User: The target is the ParE-like toxin of a type II ParDE toxin-antitoxin system from Halanaerobium congolense.

Target sequence: MKLKFHPEVKNDIDNLDGSVKPRLKSTLNKIKRSPELGKPLGNKSGIDLSGCLKIYFYRKKYRVVYQIMNEKEVMVWSVV

Starting minibinder: QEELEDEDGLTRDEFVAGVFVLIVRKFDAALKITGSKKKALKRIKGFVKNIFSKVKKSKYYSGNKSIAEELKKKLRRSLNLDDDDEWFLEGL

Computed backbone of the complex, before any changes:
């Protein structure tokens, strides 16, 4: 799978401490290999957000929010 | 206490991200069908209005500082909204 990064996520990544970035890189590689392993955001406030997935990293302090766009591409939307 | 918020599923930022994605994908589909930004915006306005109504009723909404305004800013950038498109955001 090819990872694409939405422009809104750039500041998220740039603001991470240097100690977190290796774990983010590892997590992004996991998403690239096995994007189906993420947890759906689910249904909140009557809005179905299950098209987006999340994977926690760094002792569950952070997560990557992403979406499988097609059979070849994953869009990374947020790191929070 | 950040760990407890993570365990309970959605934080405010995750919710905003998810809602933004939903609207952008709806717009992209409408743009593909209509071939025109203005027609696409017209086509999805009802859907977007309904979504913002639910956002304003969510636990994430705070009266003085709203995720609705954050979403509008994101949408202006991502949908390339210009001055002629501001009607789309009216009432949201």
């Amino acid at each position: 799978m090819k990872l694409k990064f939405h422009p809104e996520v750039k500041n998220d990544i740039d603001n991470l401490d240097g100690s977190v970035k290796p774990r983010l890189k590892s997590t992004l590689n996991k998403i690239k290999r096995s994007p189906e392993l993420g947890k759906p955001l689910g249904n909140k406030s009557g809005i179905d957000l299950s098209g987006c997935l999340k994977i926690y990293f760094y002792r569950k302090k952070y997560r990557v929010v992403y979406q499988i766009m097609n059979e070849k591409e994953v869009m990374v939307w947020s790191v929070v | 206490q950040e760990e407890l918020e993570d365990e309970d599923g959605l934080t405010r930022d995750e919710f905003v991200a998810g809602v933004f994605v939903l609207i952008v994908r709806k717009f992209d589909a409408a743009l593909k069908i209509t071939g025109s930004k203005k027609k696409a915006l017209k086509r999805i306005k009802g859907f977007v209005k309904n979504i913002f109504s639910k956002v304003k009723k969510s636990k994430y909404y705070s009266g003085n500082k709203s995720i609705a305004e954050e979403l509008k800013k994101k949408l202006r950038r991502s949908l390339n909204l210009d001055d002629d498109d501001e009607w789309f955001l009216e009432g949201l």

Expert: All structures and mutation effects here are computed predictions, not measurements.

User: The binder's Arg25 rests against target Gln67, and its Lys74 forms a salt bridge with target Glu8. I need something at least as good as the incumbent, currently the starting design. Does Arg25His with Lys74Asn clear that bar?

Expert: No, it is predicted to fall short. The mutant cannot be placed reliably on the target, so its contacts are unknown. Removing the charge facing Glu8 may contribute.

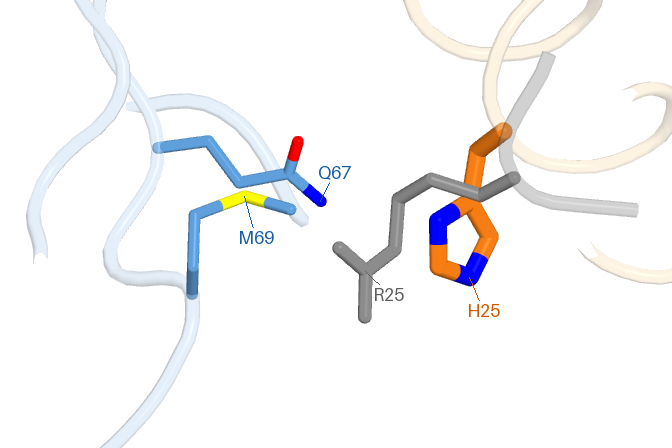
Arg25His beside target Gln67 and Met69, with the old side chain gray, the new one orange and target residues blue. Each close-up shows one of several predicted models, with close polar atoms joined by dashes; the discussion ignores those that don't recur across predictions.

User: Binder Val21 sits against target Cys52 and Trp77, while binder Tyr60 grazes target Lys44. What does Val21Met with Tyr60Gln do to affinity?

Expert: Predicted affinity barely moves, so the incumbent stays. Met21 keeps both of valine's partners, and Gln60 makes no lasting contact. Flexible methionine probably adapts to the available space.

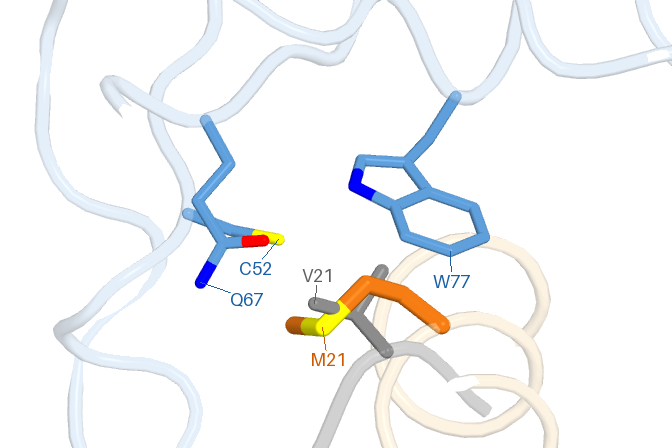
Val21Met beside target Cys52, Gln67 and Trp77.

User: Binder Val19 brushes target Ile47 and Leu49; binder Glu70 has no consistent partner. Should Val19Ile with Glu70Arg be avoided?

Expert: Not necessarily; the pair is predicted to be neutral and is not kept. Ile19 settles against Ile47, a conservative hydrophobic swap, while Arg70 also finds no partner.

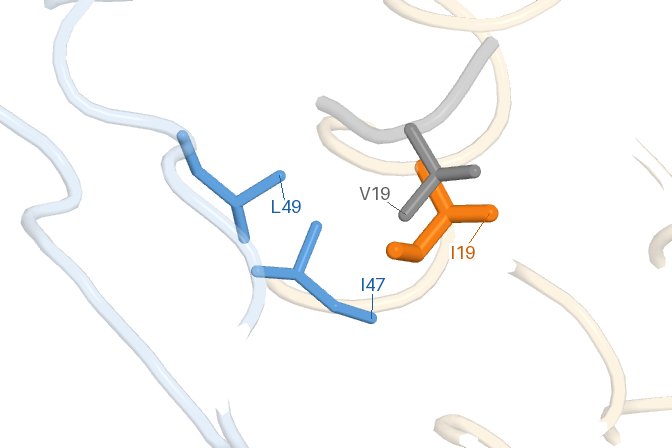
Val19Ile beside target Ile47 and Leu49.

User: Binder Lys54 hydrogen-bonds to the backbone of target Gly46 and lies against Ile47. Binder Arg77 forms a salt bridge with target Glu8. Does Lys54Arg with Arg77Phe measure up to the incumbent?

Expert: No, it is modelled as weaker. Arg54 preserves lysine's contacts, but Phe77 can only lean on Glu8. Binder Ser78 gains a hydrogen bond to that glutamate, which probably cannot replace the lost charge pair.

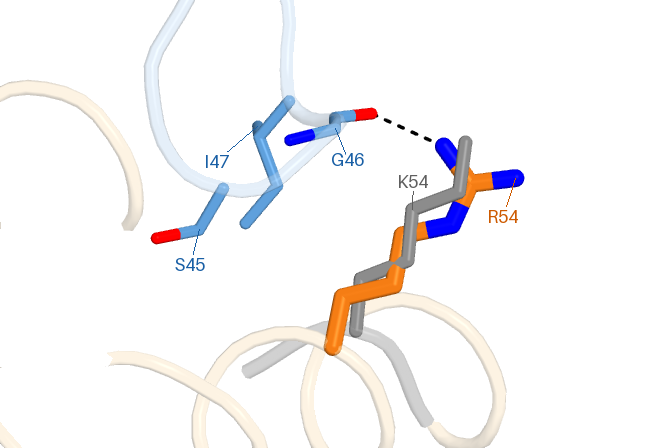
Lys54Arg beside target Ser45, Gly46 and Ile47.

User: Binder Gly18 lightly touches target Leu41, Leu49 and Cys52, and binder Arg25 meets target Gln67. How does Gly18Ala with Arg25Asp affect affinity?

Expert: It reduces predicted affinity, and no dependable binding arrangement emerges. An added methyl might crowd position 18, or a negative charge might suit position 25 poorly; the two cannot be separated.

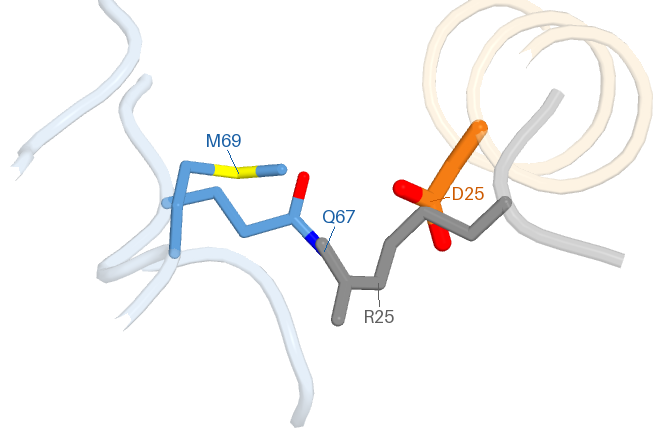
Arg25Asp beside target Gln67 and Met69.

User: Binder Val19 skims target Ile47 and Leu49, and binder Phe20 lies against target His6 and Trp77. Should I steer clear of Val19Asp with Phe20Trp?

Expert: Yes, predicted binding drops sharply, with no trustworthy placement. Aspartate would put a charge beside hydrophobic side chains, and tryptophan may be too large for phenylalanine's space.

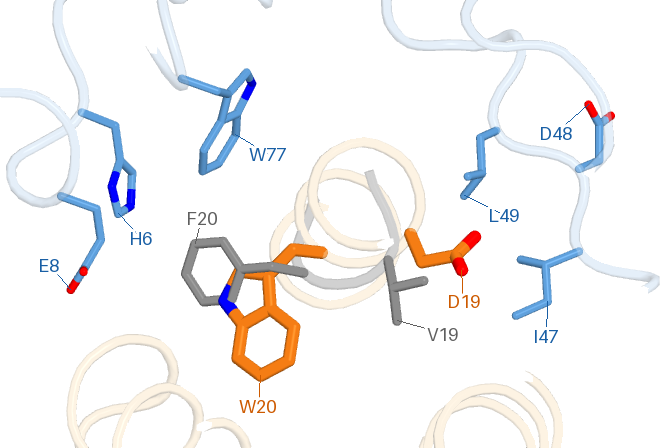
Phe20Trp and Val19Asp, laid onto the earlier design's pose, near target His6, Ile47, Leu49 and Trp77.

User: In the binder's opening loop, Asp6 has no regular partner and Leu10 contacts target Leu41 and Lys44. Is Asp6Ser with Leu10Asn at least as good as the incumbent?

Expert: Yes, it is predicted to roughly match it, without replacing it. The binder shifts, and Asn10 hydrogen-bonds to target Lys61's backbone and, through its own backbone, to Arg63. Ser6 stays free. Binder Glu14 gains a salt bridge to target Lys44, while binder Phe15 loses target Leu49, so gains and losses may cancel.

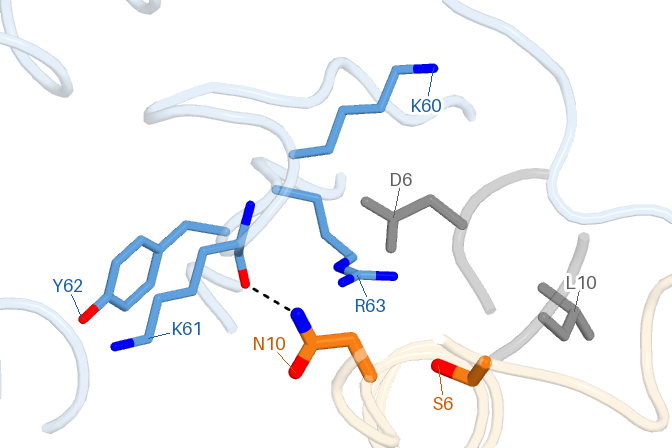
Leu10Asn and Asp6Ser near target Lys61 and Arg63, with the old binder laid onto the new pose.

User: Binder Ala17 just reaches target Val65 and Ser78, and binder Asp6 is unengaged. What happens to affinity with Asp6Glu and Ala17His?

Expert: Computed affinity falls steeply, and the complex has no reliable arrangement. Asp6Glu is a mild change, so I suspect histidine's ring cannot fit where alanine faces the target's strands.

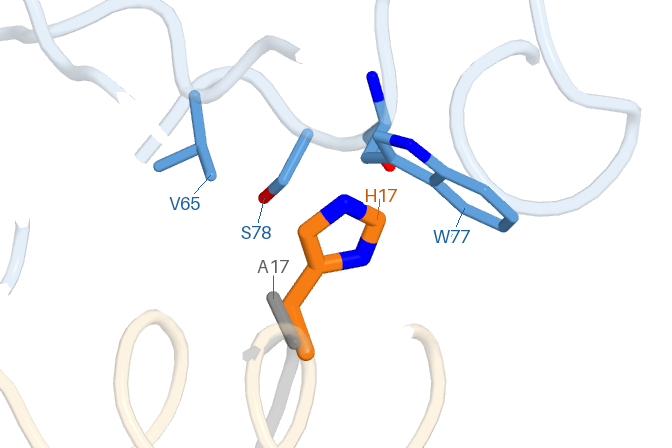
Ala17His, laid onto the earlier design's pose, near target Val65, Trp77 and Ser78.

User: Binder Lys74 and Arg77 both form salt bridges with target Glu8. Should Lys74Arg with Arg77Ser be avoided?

Expert: Yes, modelled binding drops. Both new residues only graze Glu8. Serine is short and uncharged, and Arg74 fails to reproduce lysine's bridge, suggesting that geometry matters alongside charge.

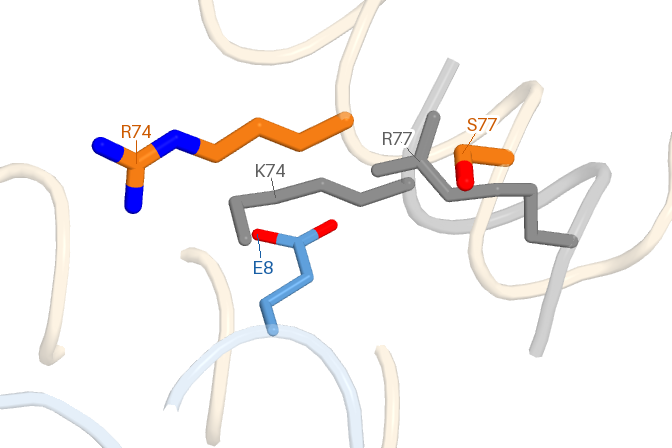
Lys74Arg and Arg77Ser beside target Glu8.

User: Binder Glu14 forms salt bridges with target Lys54 and Arg63, while binder Leu22 brushes target Ile47 and Asp48. Does Glu14Asp with Leu22Tyr clear the bar?

Expert: No, it falls short in the prediction. Asp14 keeps both bridges and adds a hydrogen bond to target Tyr56, and Tyr22 rests on Ile47. However, binder Lys74 loses its bridge to target Glu8, which may outweigh those gains.

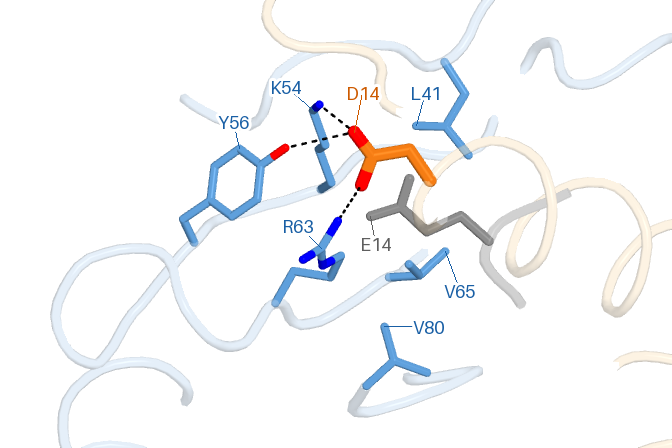
Glu14Asp among target Lys54, Tyr56 and Arg63.

User: Binder Asp13 lies against target Val80, and binder Tyr60 grazes target Lys44. What does Asp13Ser with Tyr60Phe do to affinity?

Expert: It raises predicted affinity, and this mutant becomes the incumbent. Ser13 still meets Val80, while Phe60 sits more firmly against Lys44. Removing a charge beside valine may help, as may a nonpolar ring along lysine's hydrocarbon chain, but neither is tested alone.

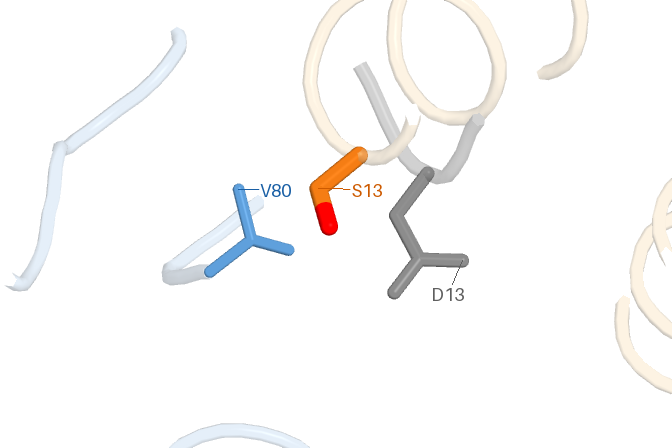
Asp13Ser beside target Val80.

User: In this incumbent, Phe20 contacts target His6 and Glu8, and Val21 contacts target Cys52 and Trp77. Is Phe20Lys with Val21Phe one to avoid?

Expert: Yes, binding is expected to weaken. Lys20 bridges to Glu8 but gives up His6. Phe21 keeps valine's partners and reaches target Gln67, while binder Arg25 loses its hold on Gln67 and Trp77. The bulky ring probably displaces the arginine.

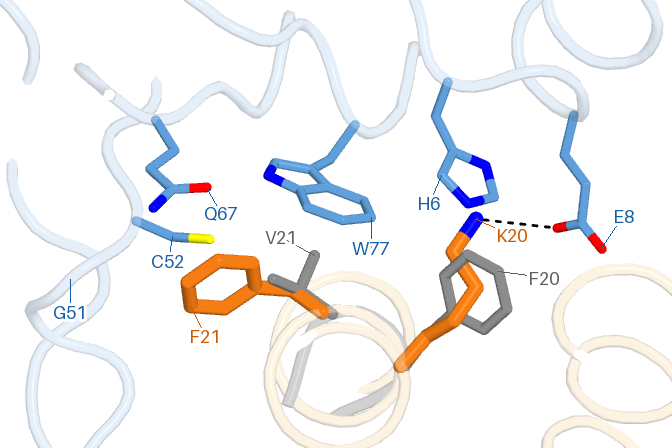
Val21Phe and Phe20Lys near target His6, Glu8, Cys52, Gln67 and Trp77.

User: Binder Glu2 skims target Lys60 and Lys61, and binder Val24 rests on target Trp77. Does Glu2Asp with Val24Leu hold its own against the incumbent?

Expert: No, its predicted binding is poorer. Asp2 loses touch with the lysines, while Leu24 keeps Trp77 and adds target His6. These contacts do not clearly explain the decline.

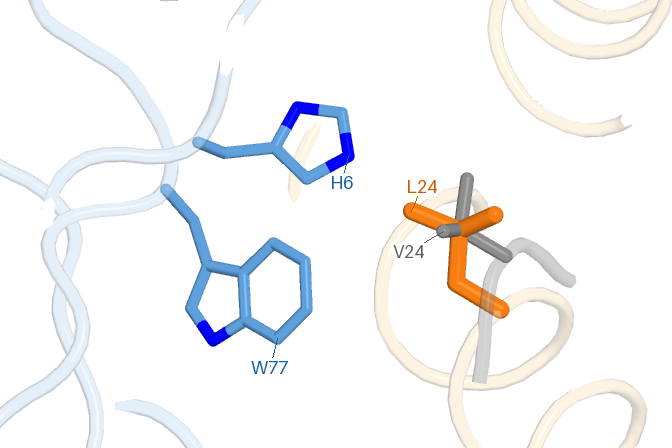
Val24Leu beside target His6 and Trp77.

User: Binder Glu7 has no stable partner, and binder Val19 lightly meets target Ile47 and Leu49. How does affinity respond to Glu7Thr with Val19Ala?

Expert: Predicted affinity declines. Thr7 remains free, and Ala19 grazes only Ile47. Binder Leu22 gains Ile47 and binder Lys74 bridges to target Asp12, but binder Phe15 loses target Lys44 and Leu49, and binder Glu14 sits less snugly against target Arg63. Valine may help support this hydrophobic cluster.

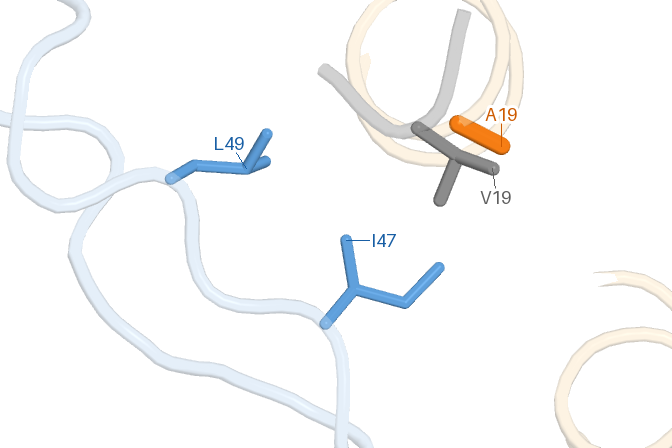
Val19Ala beside target Ile47 and Leu49.

User: Binder Glu7 is still unpaired, and binder Val21 touches target Cys52 and Trp77. Should Glu7Arg with Val21Thr be avoided?

Expert: Yes, computed binding drops. Arg7 finds no partner and Thr21 keeps the same neighbors, so the contacts offer no explanation. A hydroxyl may suit this nonpolar spot poorly, or arginine may be repelled by the target's lysines.

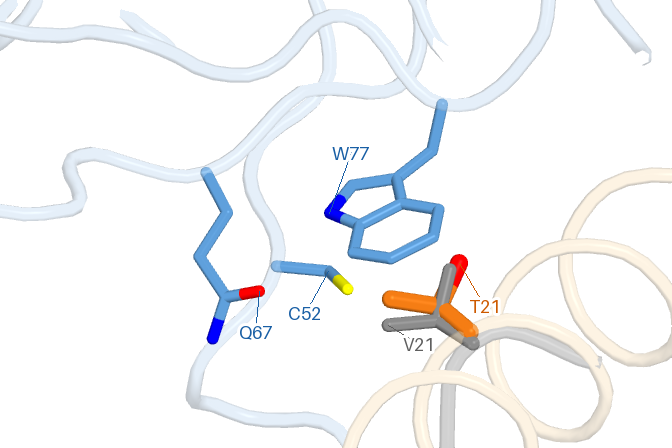
Val21Thr beside target Cys52, Gln67 and Trp77.

User: Binder Phe15 nestles against target Lys44, Ile47 and Leu49, and binder Val24 meets target Trp77. Does Phe15Met with Val24Leu reach the incumbent's level?

Expert: No, it is predicted to fall below it. Met15 retains only Lys44, while Leu24 again touches Trp77 and target His6. Binder Val19 gains Ile47, but binder Ile51 loses it, and binder Arg25 loosens against target Gln67. Phenylalanine probably fills this loop better, though Val24Leu appears in both this and an earlier weaker mutant.

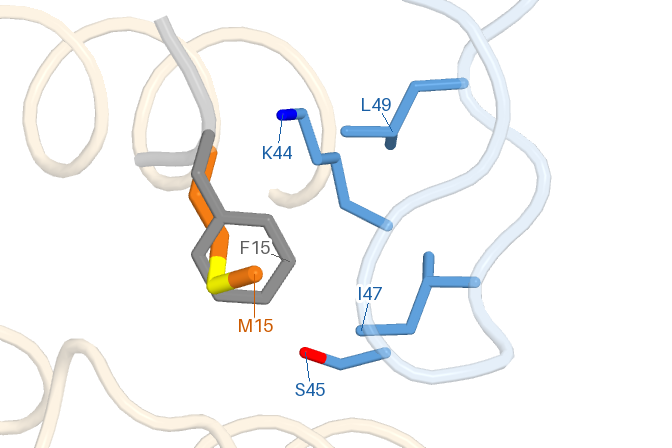
Phe15Met beside target Lys44, Ile47 and Leu49.

User: Binder Val21 contacts target Cys52 and Trp77. Binder Arg25 hydrogen-bonds to target Gln67 and lies against it and Trp77. What does Val21Ala with Arg25Asn do to affinity?

Expert: It raises predicted affinity greatly, making this the new incumbent. Ala21 touches just Trp77, and Asn25 keeps the hydrogen bond to Gln67. Binder Phe20 gains Trp77, although binder Glu14 loses a hydrogen bond to target Tyr56. Together, the smaller side chains may let the helix seat better. Shrinking position 25 is no guarantee, since the histidine and aspartate mutants fare worse.

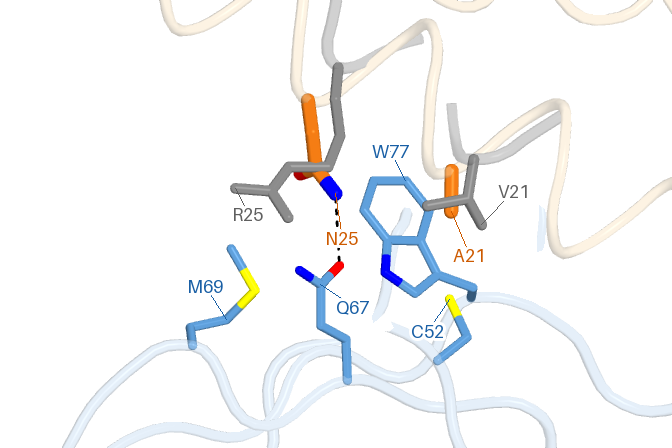
Arg25Asn and Val21Ala near target Cys52, Gln67, Met69 and Trp77.

User: Binder Glu14 bridges to target Lys54 and Arg63, and binder Lys59 brushes target Lys44. Should Glu14Asn with Lys59Ser be avoided?

Expert: No, the pair boosts predicted binding and is kept. Asn14 rests against target Val65, and Ser59 hydrogen-bonds to Lys44. Binder Glu5 now bridges to target Lys54 and contacts Tyr56, while binder Glu7 bridges to Lys44. The acidic loop seems to take over Glu14's role, and removing a positive charge near Lys44 may also help.

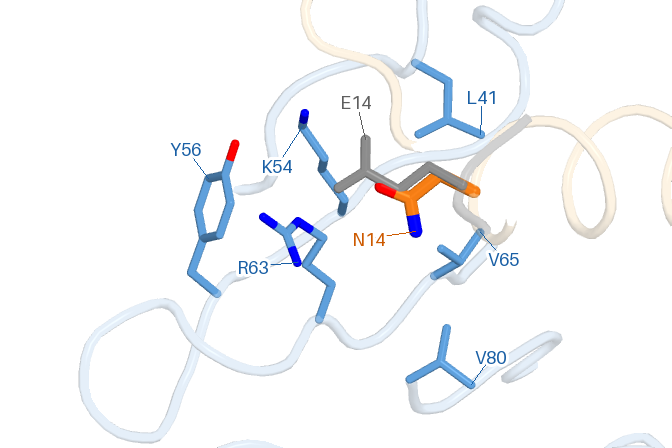
Glu14Asn among target Lys54, Arg63 and Val65.

User: Which design is best overall?

Expert: The latest incumbent, carrying Asp13Ser, Glu14Asn, Val21Ala, Arg25Asn, Lys59Ser and Tyr60Phe. It is predicted to bind far better than the start, with a confidently modelled interface.

Final sequence: QEELEDEDGLTRSNFVAGVFALIVNKFDAALKITGSKKKALKRIKGFVKNIFSKVKKSSFYSGNKSIAEELKKKLRRSLNLDDDDEWFLEGL

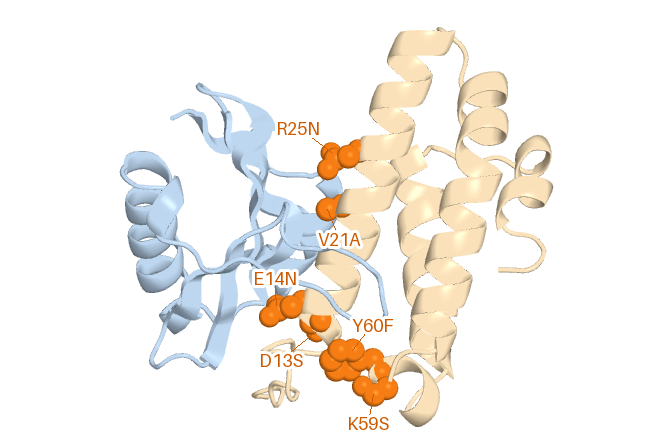
The final complex, with the target pale blue, the binder pale orange and side chains that differ from the start as orange spheres.

User: What does this target want from a binder?

Expert: The mutations come in pairs, so individual preferences are inferences. The predictions favor a first helix with aromatic Phe15 against the target's Lys44, Ile47 and Leu49, and Phe20 against its His6 and Trp77. Between them, they favor small residues at binder 17 and 18 and valine or isoleucine at 19. Binder Ala21 and Val24 suit target Trp77, with neutral Asn25 hydrogen-bonding to target Gln67. Small, uncharged polar residues suit binder 13 and 14, near target Val80 and Val65.

Around that core, they favor an acidic loop at binder 5 to 8 facing target Lys44, Lys54 and Arg63, with binder Ser59 and Phe60 also meeting Lys44. Binder Lys74 and Arg77 supply positive charge for target Glu8.

They argue against bulky rings at binder 17 or 21, charge at 19, leucine at 24, replacing Phe15 or Phe20, and breaking the salt bridges to target Glu8.